# Mutations in a minibinder against a YdeI/OmpD-like protein

A site built largely from loops, with tryptophan rings among polar side chains and backbone groups, poses a mixed chemical problem: a binder has to cover nonpolar surface while making up for the hydrogen bonds to water that it displaces. Here that site lies on the bacteriocin resistance YdeI/OmpD-like protein from the Bacteroidota/Chlorobiota group, and the binder is a 67-residue minibinder.

Target sequence, possibly a single domain of the protein: MKKIVDNQELELIYKSGNGAWTYHLVIPNTADIDGTWGSLKVSGLIDDYELKEMNLAPRKEEDKIISINQEIRNAIGKTGGDKVTVTLYLHTHDRIHKNSEIFQCFEDASVLDSFKSLHKDQQNEILNDITSKKTEAKQIEQVNHHINQLLKQNS

Starting binder sequence: MKFKSKKELVEYVRKKGSELAADAVEEAIKDAPDGIIPGPALDDDETLDAYITKKGDNYSYTFKKKQ

All structures and binding changes below are computed predictions, not measurements. Each candidate is made from the working design, the best one up to that point, and compared with it.

## Asp45 to Thr

Asp45 lies in a binder loop. Its contacts are unknown because the starting design cannot be placed reliably on the target. With Thr here, predicted binding is about the same, and the starting design stays. Thr45 finds no consistent partner on the target.

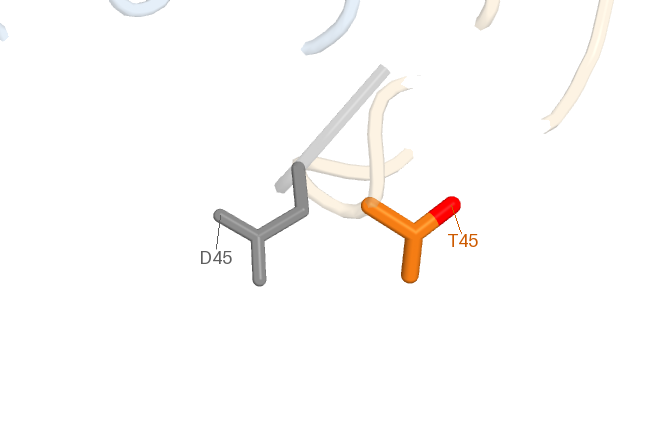
Asp45 to Thr, with the old binder overlaid on the new pose, the old side chain gray and the new one orange; target residues, blue in close-ups, are too distant to appear here. Dashes in these pictures mark polar contacts in a single prediction; the text goes by what most predictions agree on, which may be fewer bonds.

## Ala41 to Pro

Ala41, another binder loop residue, likewise has no assignable contacts. The mutation to Pro makes predicted binding stronger and enters the working design. The binder now takes a defined pose, with Pro41 against target Ala20 and Trp37. Proline restricts the backbone and offers a nonpolar ring, so it may both shape the loop and suit the tryptophan surface.

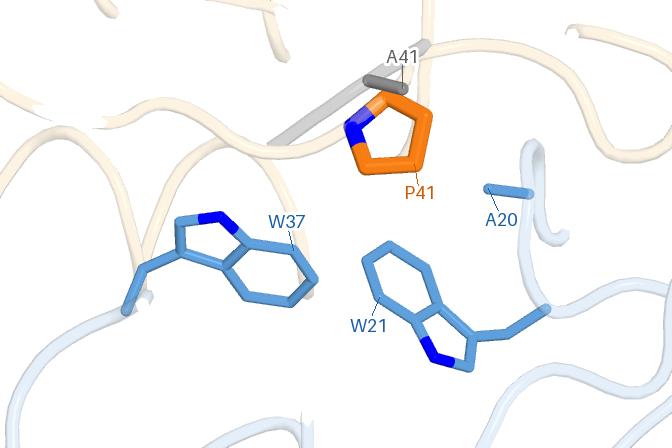
Ala41 to Pro, with target Ala20, Trp21 and Trp37.

## Leu20 to Val and Pro38 to Val

Leu20, in binder helix 2, rests against target Trp21, Arg59 and Ile65, while Pro38, in strand 2, only grazes target Trp37. When both become Val, computed binding goes down, and the pair is dropped. No reliable pose remains. The shorter Val20 may fail to reach the surface that leucine covers, but the two mutations cannot be separated.

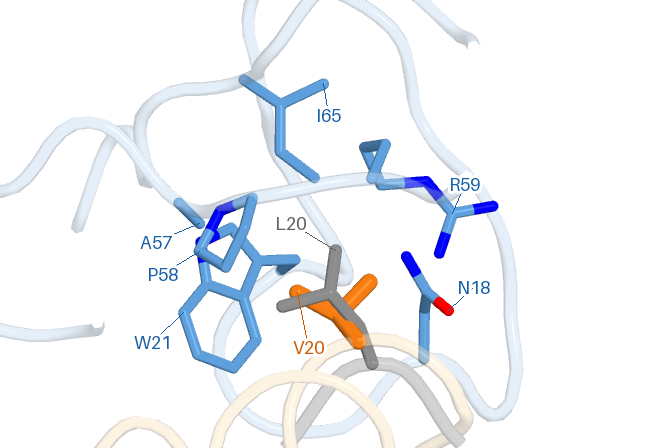
Leu20 to Val, with target Asn18, Trp21, Ala57, Pro58, Arg59 and Ile65.

## Pro40 to Ile

Binder loop residue Pro40 lies against target Trp37. The predicted effect of Ile is strongly negative, so proline stays. The candidate has no dependable placement on the target. Since isoleucine is also nonpolar, the position probably needs the ring shape or backbone restraint of proline.

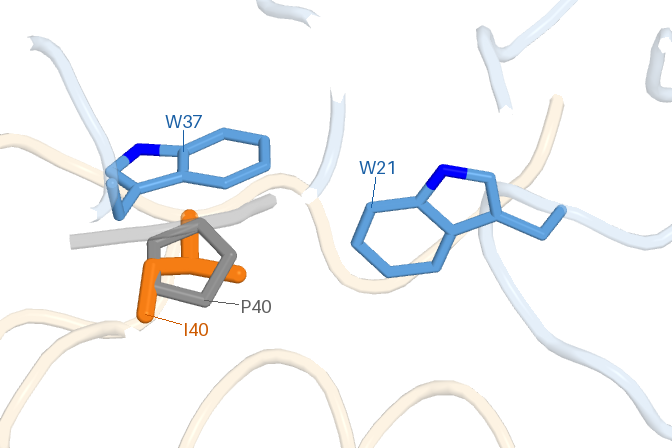
Pro40 to Ile, with target Trp21 and Trp37.

## Ser18 to Arg

Binder Ser18, in the loop before helix 2, touches target Asn18. With Arg, the modelled interaction gets much weaker, and the mutation is discarded. The pose becomes uncertain, perhaps because a long, charged side chain does not fit where serine approaches the target loop.

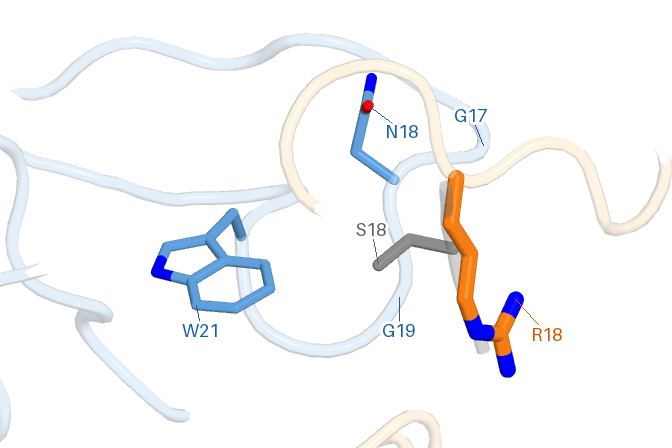
Ser18 to Arg, with target Gly17, Asn18, Gly19 and Trp21.

## Leu42 to Tyr

Leu42, in a binder loop, makes only glancing contact with target Gly19 and Ala20. Predicted binding is much weaker with Tyr, and the working design stands. The binder no longer settles in a clear position. Leucine's slight contacts do not explain so large a loss; the aromatic ring may disturb the loop itself.

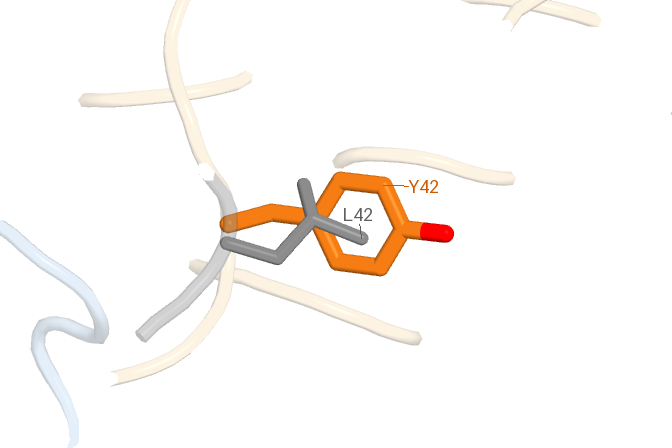
Leu42 to Tyr, with no target residue near enough to draw.

## Leu42 to Glu

The same leucine, at the edge of target Gly19 and Ala20, now becomes Glu. Computed binding falls sharply, and Leu42 is retained. Again no trustworthy pose emerges. The losses with both an aromatic and a charged replacement suggest that leucine's size and aliphatic character support the loop's conformation.

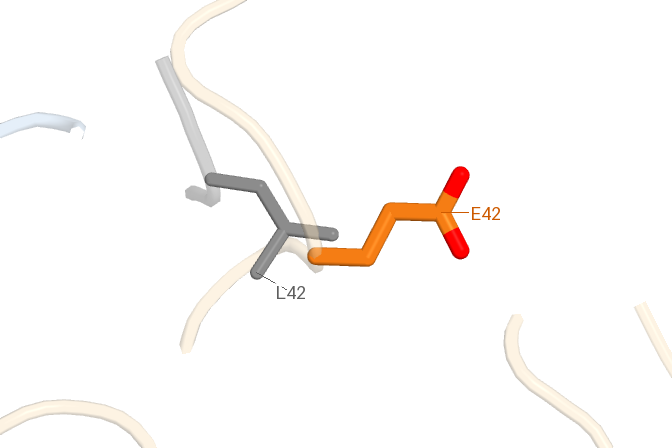
Leu42 to Glu, with the variant overlaid on the earlier pose and no target residue within drawing range.

## Glu46 to Asp

Binder loop residue Glu46 has no persistent contact with the target. Shortening it to Asp strengthens the modelled interaction, and the mutation is carried forward. The pose shifts, and Asp46 sits against target Ser67, hydrogen bonds to it and forms a backbone hydrogen bond with target Asn69. The charge is unchanged, so the gain probably comes from better placement of the carboxylate.

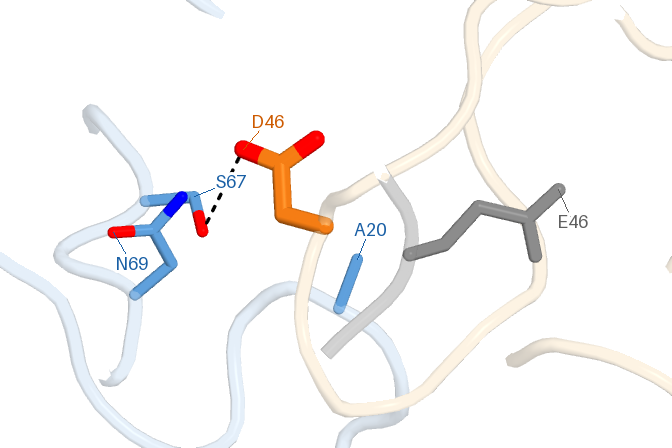
Glu46 to Asp, with the old binder overlaid on the new pose, and target Ala20, Ser67 and Asn69.

## Leu20 to Thr

Binder Leu20, which contacts target Trp21, Arg59 and Ile65 from helix 2, becomes the smaller, polar Thr. The predicted effect is strongly negative, and leucine stays.

Thr20 still touches Trp21 and hydrogen bonds to target Asn18, but no longer reaches Arg59 or Ile65. Binder Ala24 gains contact with target Trp37 and Pro58, and binder Asp44 with target Gly19, while Asp46 loses its links to target Ser67 and Asn69. The new contacts apparently cannot replace those links and leucine's nonpolar bulk.

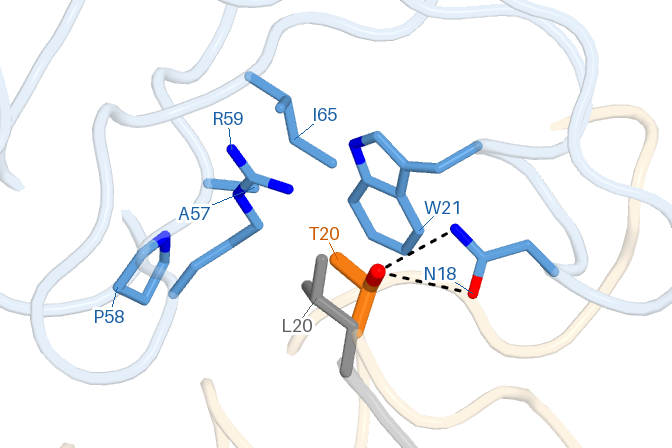
Leu20 to Thr, with target Asn18, Trp21, Ala57, Pro58, Arg59 and Ile65.

## Ala24 to Leu

Ala24, a turn further along binder helix 2, just brushes target Trp37. With Leu, computed binding is essentially unchanged, and the candidate is not adopted. Leu24 reaches target Trp21, Trp37 and Pro58, but binder Asp46 loses its backbone hydrogen bond with target Asn69. The gain and the loss may cancel.

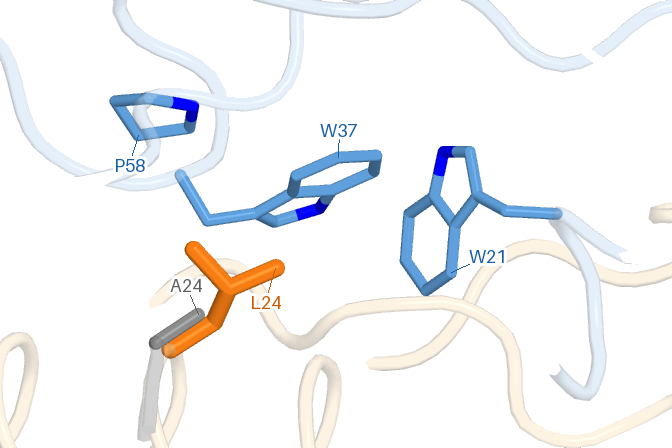
Ala24 to Leu, with target Trp21, Trp37 and Pro58.

## Ala24 to Leu and Ala28 to Ser

This candidate combines Ala24 to Leu with Ala28 to Ser, also in helix 2. The two alanines lightly touch target Trp37 and Thr36, respectively. Predicted binding is stronger, and both mutations join the working design.

Leu24 again covers target Trp21, Trp37 and Pro58, while Ser28 only skims Thr36 and Trp37. Binder Leu20 loses contact with target Arg59, but the Asp46 bond to target Asn69 survives. Since Leu24 alone is neutral, Ser28 appears to make the difference, at least alongside Leu24, although its own faint contacts do not show why.

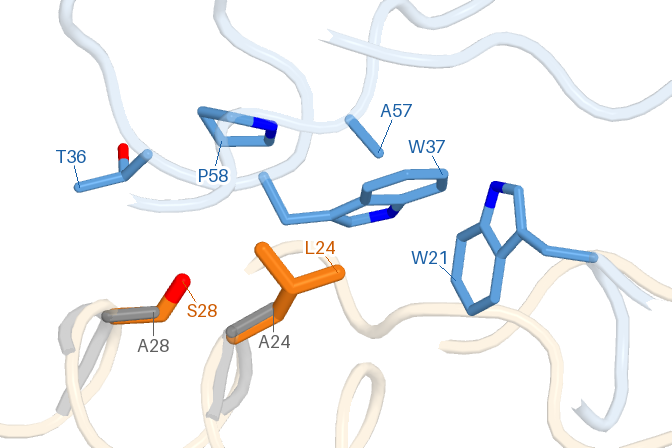
Ala24 to Leu and Ala28 to Ser, with target Trp21, Thr36, Trp37, Ala57 and Pro58.

## Leu20 to Thr

In the current working design, Leu20 lies against target Trp21 and Ile65. Replacing it with Thr lowers computed binding, so the mutation is set aside. As before, Thr20 touches Trp21 and hydrogen bonds to target Asn18, while binder Asp46 loses its hold on target Ser67 and Asn69. The recurrence suggests that Leu20 helps seat the binder so that the distant loop can engage.

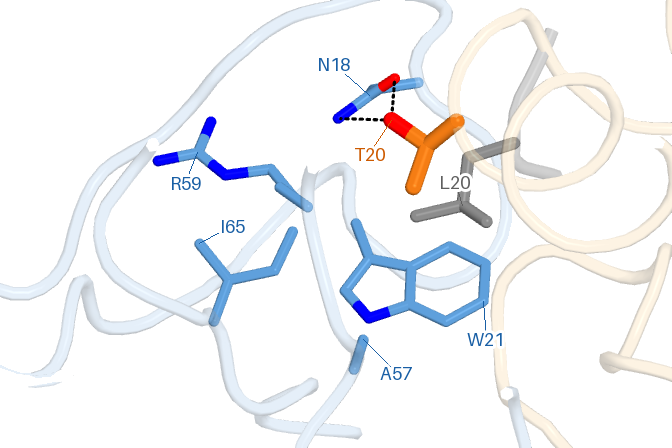
Leu20 to Thr, with target Asn18, Trp21, Ala57, Arg59 and Ile65.

## Gly17 to Ala and Ala50 to Gly

Binder Gly17, in helix 1, makes marginal contact with target Gly19, and Ala50, in strand 3, has no stable target contact. With Ala at 17 and Gly at 50, computed binding goes up, and both are kept.

Ala17 only grazes target Gly17 and Gly19, Gly50 gains no lasting partner, and binder Pro41 loses a contact with target Trp21. These contacts do not account for the gain. Alanine may stabilize helix 1, but neither mutation is tested alone.

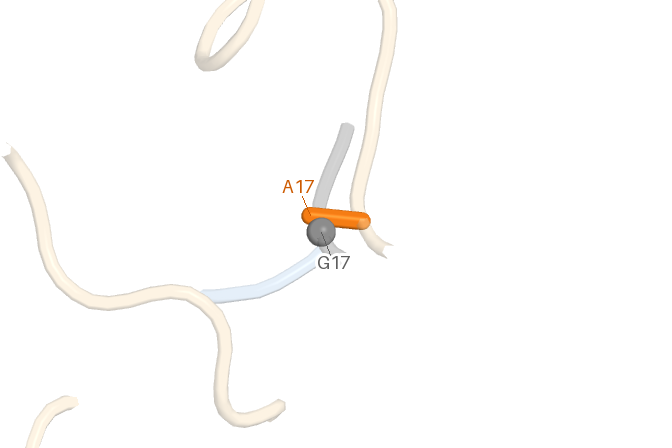
Gly17 to Ala, with no target residue close enough to show.

## Asp46 to Leu

Binder Asp46 hydrogen bonds to target Ser67 and has a backbone hydrogen bond with Asn69. With Leu, similar in shape but nonpolar, the modelled interaction gets far weaker, and Asp46 remains.

Leu46 lies against target Ala20, Trp21 and Ser67 in a shifted pose, without those bonds. Binder Pro41 loses its contact with target Ala20, Asp43 its backbone bond to that residue, and Asp45 its bond to the backbone of target Gln70. Nonpolar contact seems a poor substitute for this polar network.

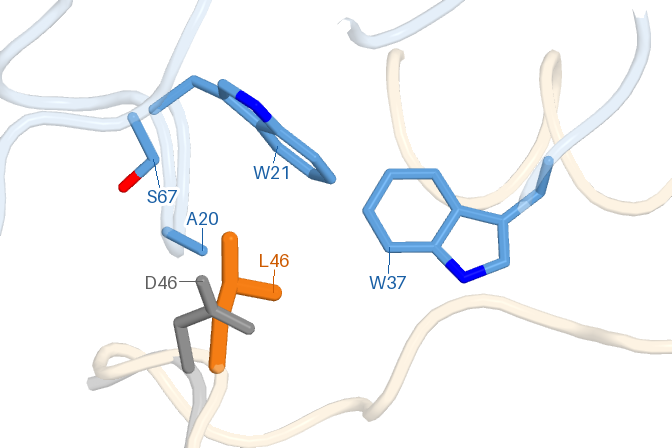
Asp46 to Leu, with the old binder overlaid on the new pose, and target Ala20, Trp21, Trp37 and Ser67.

## Asp43 to Arg

Asp43, in the same binder loop, forms a backbone-to-backbone hydrogen bond with target Ala20. The mutation to Arg has a large negative predicted effect and is not retained.

The pose moves, leaving Arg43 in slight contact with target Gly19 and Ala20. Binder Asp44 gains a salt bridge with target Arg73, but Asp45 loses its contacts with target Asn69 and Gln70. Although the original bond uses only backbone atoms, the aspartate side chain may favor the loop shape that allows it.

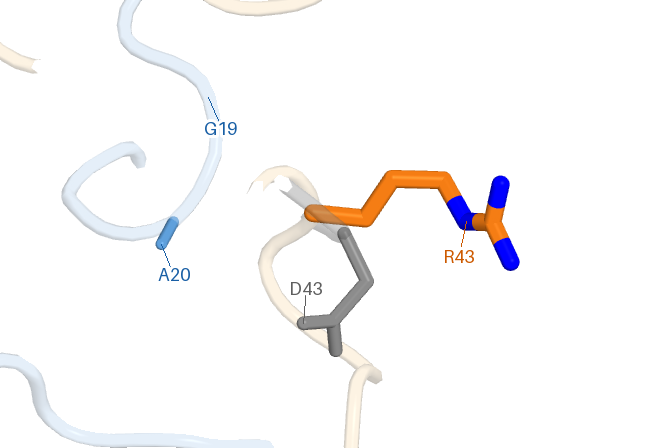
Asp43 to Arg, with the old binder overlaid on the new pose, and target Gly19 and Ala20.

## Leu20 to Ala and Pro41 to Thr

Binder Leu20 now rests on target Trp21, and Pro41 on target Ala20 and Trp37. Changing them to Ala and Thr, respectively, leaves predicted binding much weaker, and neither mutation is kept.

In an altered pose, Ala20 still meets target Trp21, as binder Pro40 now does, but Thr41 loses Trp37 and hardly reaches the target's Ala20. Binder Glu27 loses its salt bridge with target Lys60, and Asp45 its packing against target Asn69 and Gln70. Earlier candidates suggest that both mutations could contribute, but their shares are unknown.

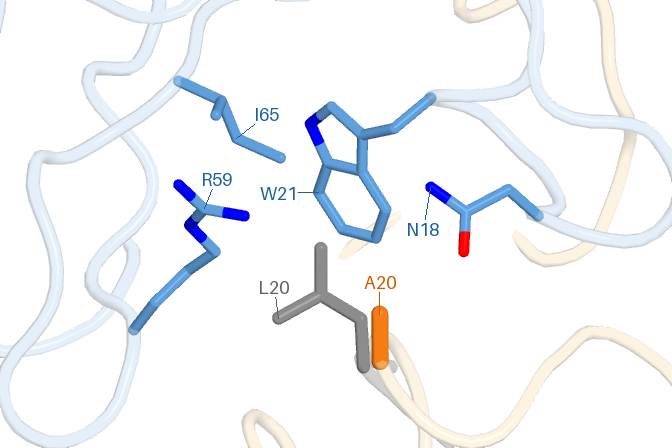
Leu20 to Ala, with target Asn18, Trp21, Arg59 and Ile65.

## Asp46 to Glu

This mutation returns binder Asp46, the hydrogen-bonding partner of target Ser67 and Asn69, to the original Glu. Computed binding drops steeply, so aspartate is kept.

Glu46 still hydrogen bonds to Ser67 and touches Asn69, but the backbone bond is gone. Binder Asp43 also loses its bond with target Ala20, and Asp45 loses its contact with target Asn69 and its bond to Gln70. The extra methylene probably lets the carboxylate meet Ser67 only by displacing the surrounding loop.

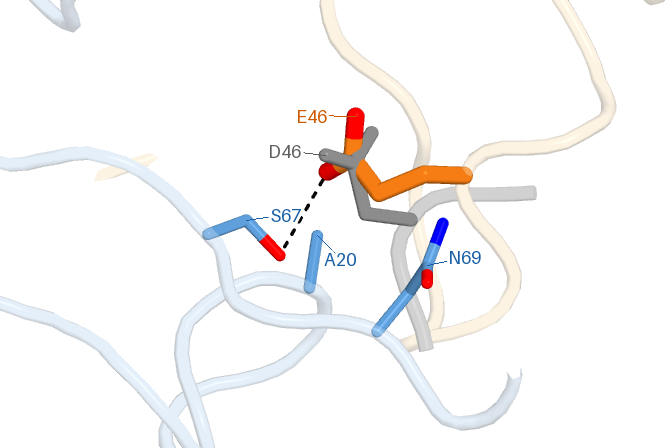
Asp46 to Glu, with the old binder overlaid on the new pose, and target Ala20, Ser67 and Asn69.

## The resulting design

The best design overall carries Gly17 to Ala, Ala24 to Leu, Ala28 to Ser, Ala41 to Pro, Glu46 to Asp and Ala50 to Gly. Its predicted binding is far stronger than that of the starting design, and its interface is modelled with confidence.

Final binder sequence: MKFKSKKELVEYVRKKASELAADLVEESIKDAPDGIIPGPPLDDDDTLDGYITKKGDNYSYTFKKKQ

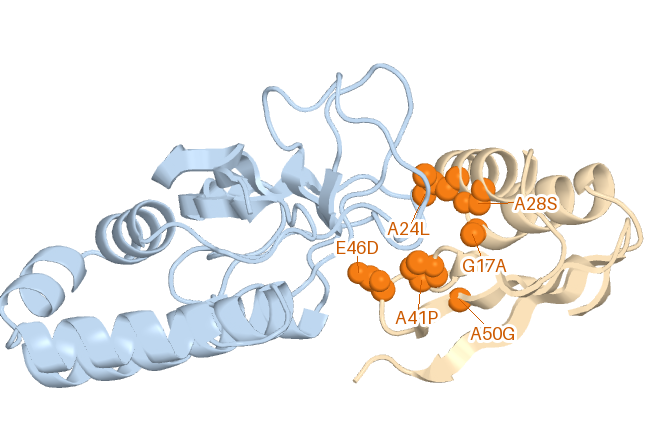
The whole final complex, with the target pale blue, the binder pale orange and side chains that differ from the start as orange spheres.

## What this target wants from a binder

The predictions favor nonpolar cover for target Trp21 and Trp37. Binder Leu20 meets Trp21, Leu24 spans both rings and target Pro58, and Pro40 and Pro41 lie against Trp37, to which binder Gly39 makes a backbone hydrogen bond. Leucine at 20 and proline at 40 and 41 have the clearest support, whereas Leu24 improves predicted binding only when paired with Ser28.

They also favor a precisely placed acidic loop. Binder Asp46 bonds to target Ser67 and Asn69, Asp43 pairs with the backbone of target Ala20, and Asp45 bonds to the backbone of target Gln70 and forms a salt bridge with Arg73. A further salt bridge joins binder Glu27 to target Lys60. The need for Asp45 and Glu27 is less certain, as neither is mutated in this pose.

The changes to avoid, according to the predictions, are a smaller or polar residue at binder position 20, isoleucine at 40, arginine in place of Ser18 or Asp43, an aromatic or acidic replacement for Leu42, and a longer or nonpolar side chain at 46. A new local contact is not expected to help when it costs the acidic loop its hydrogen bonds.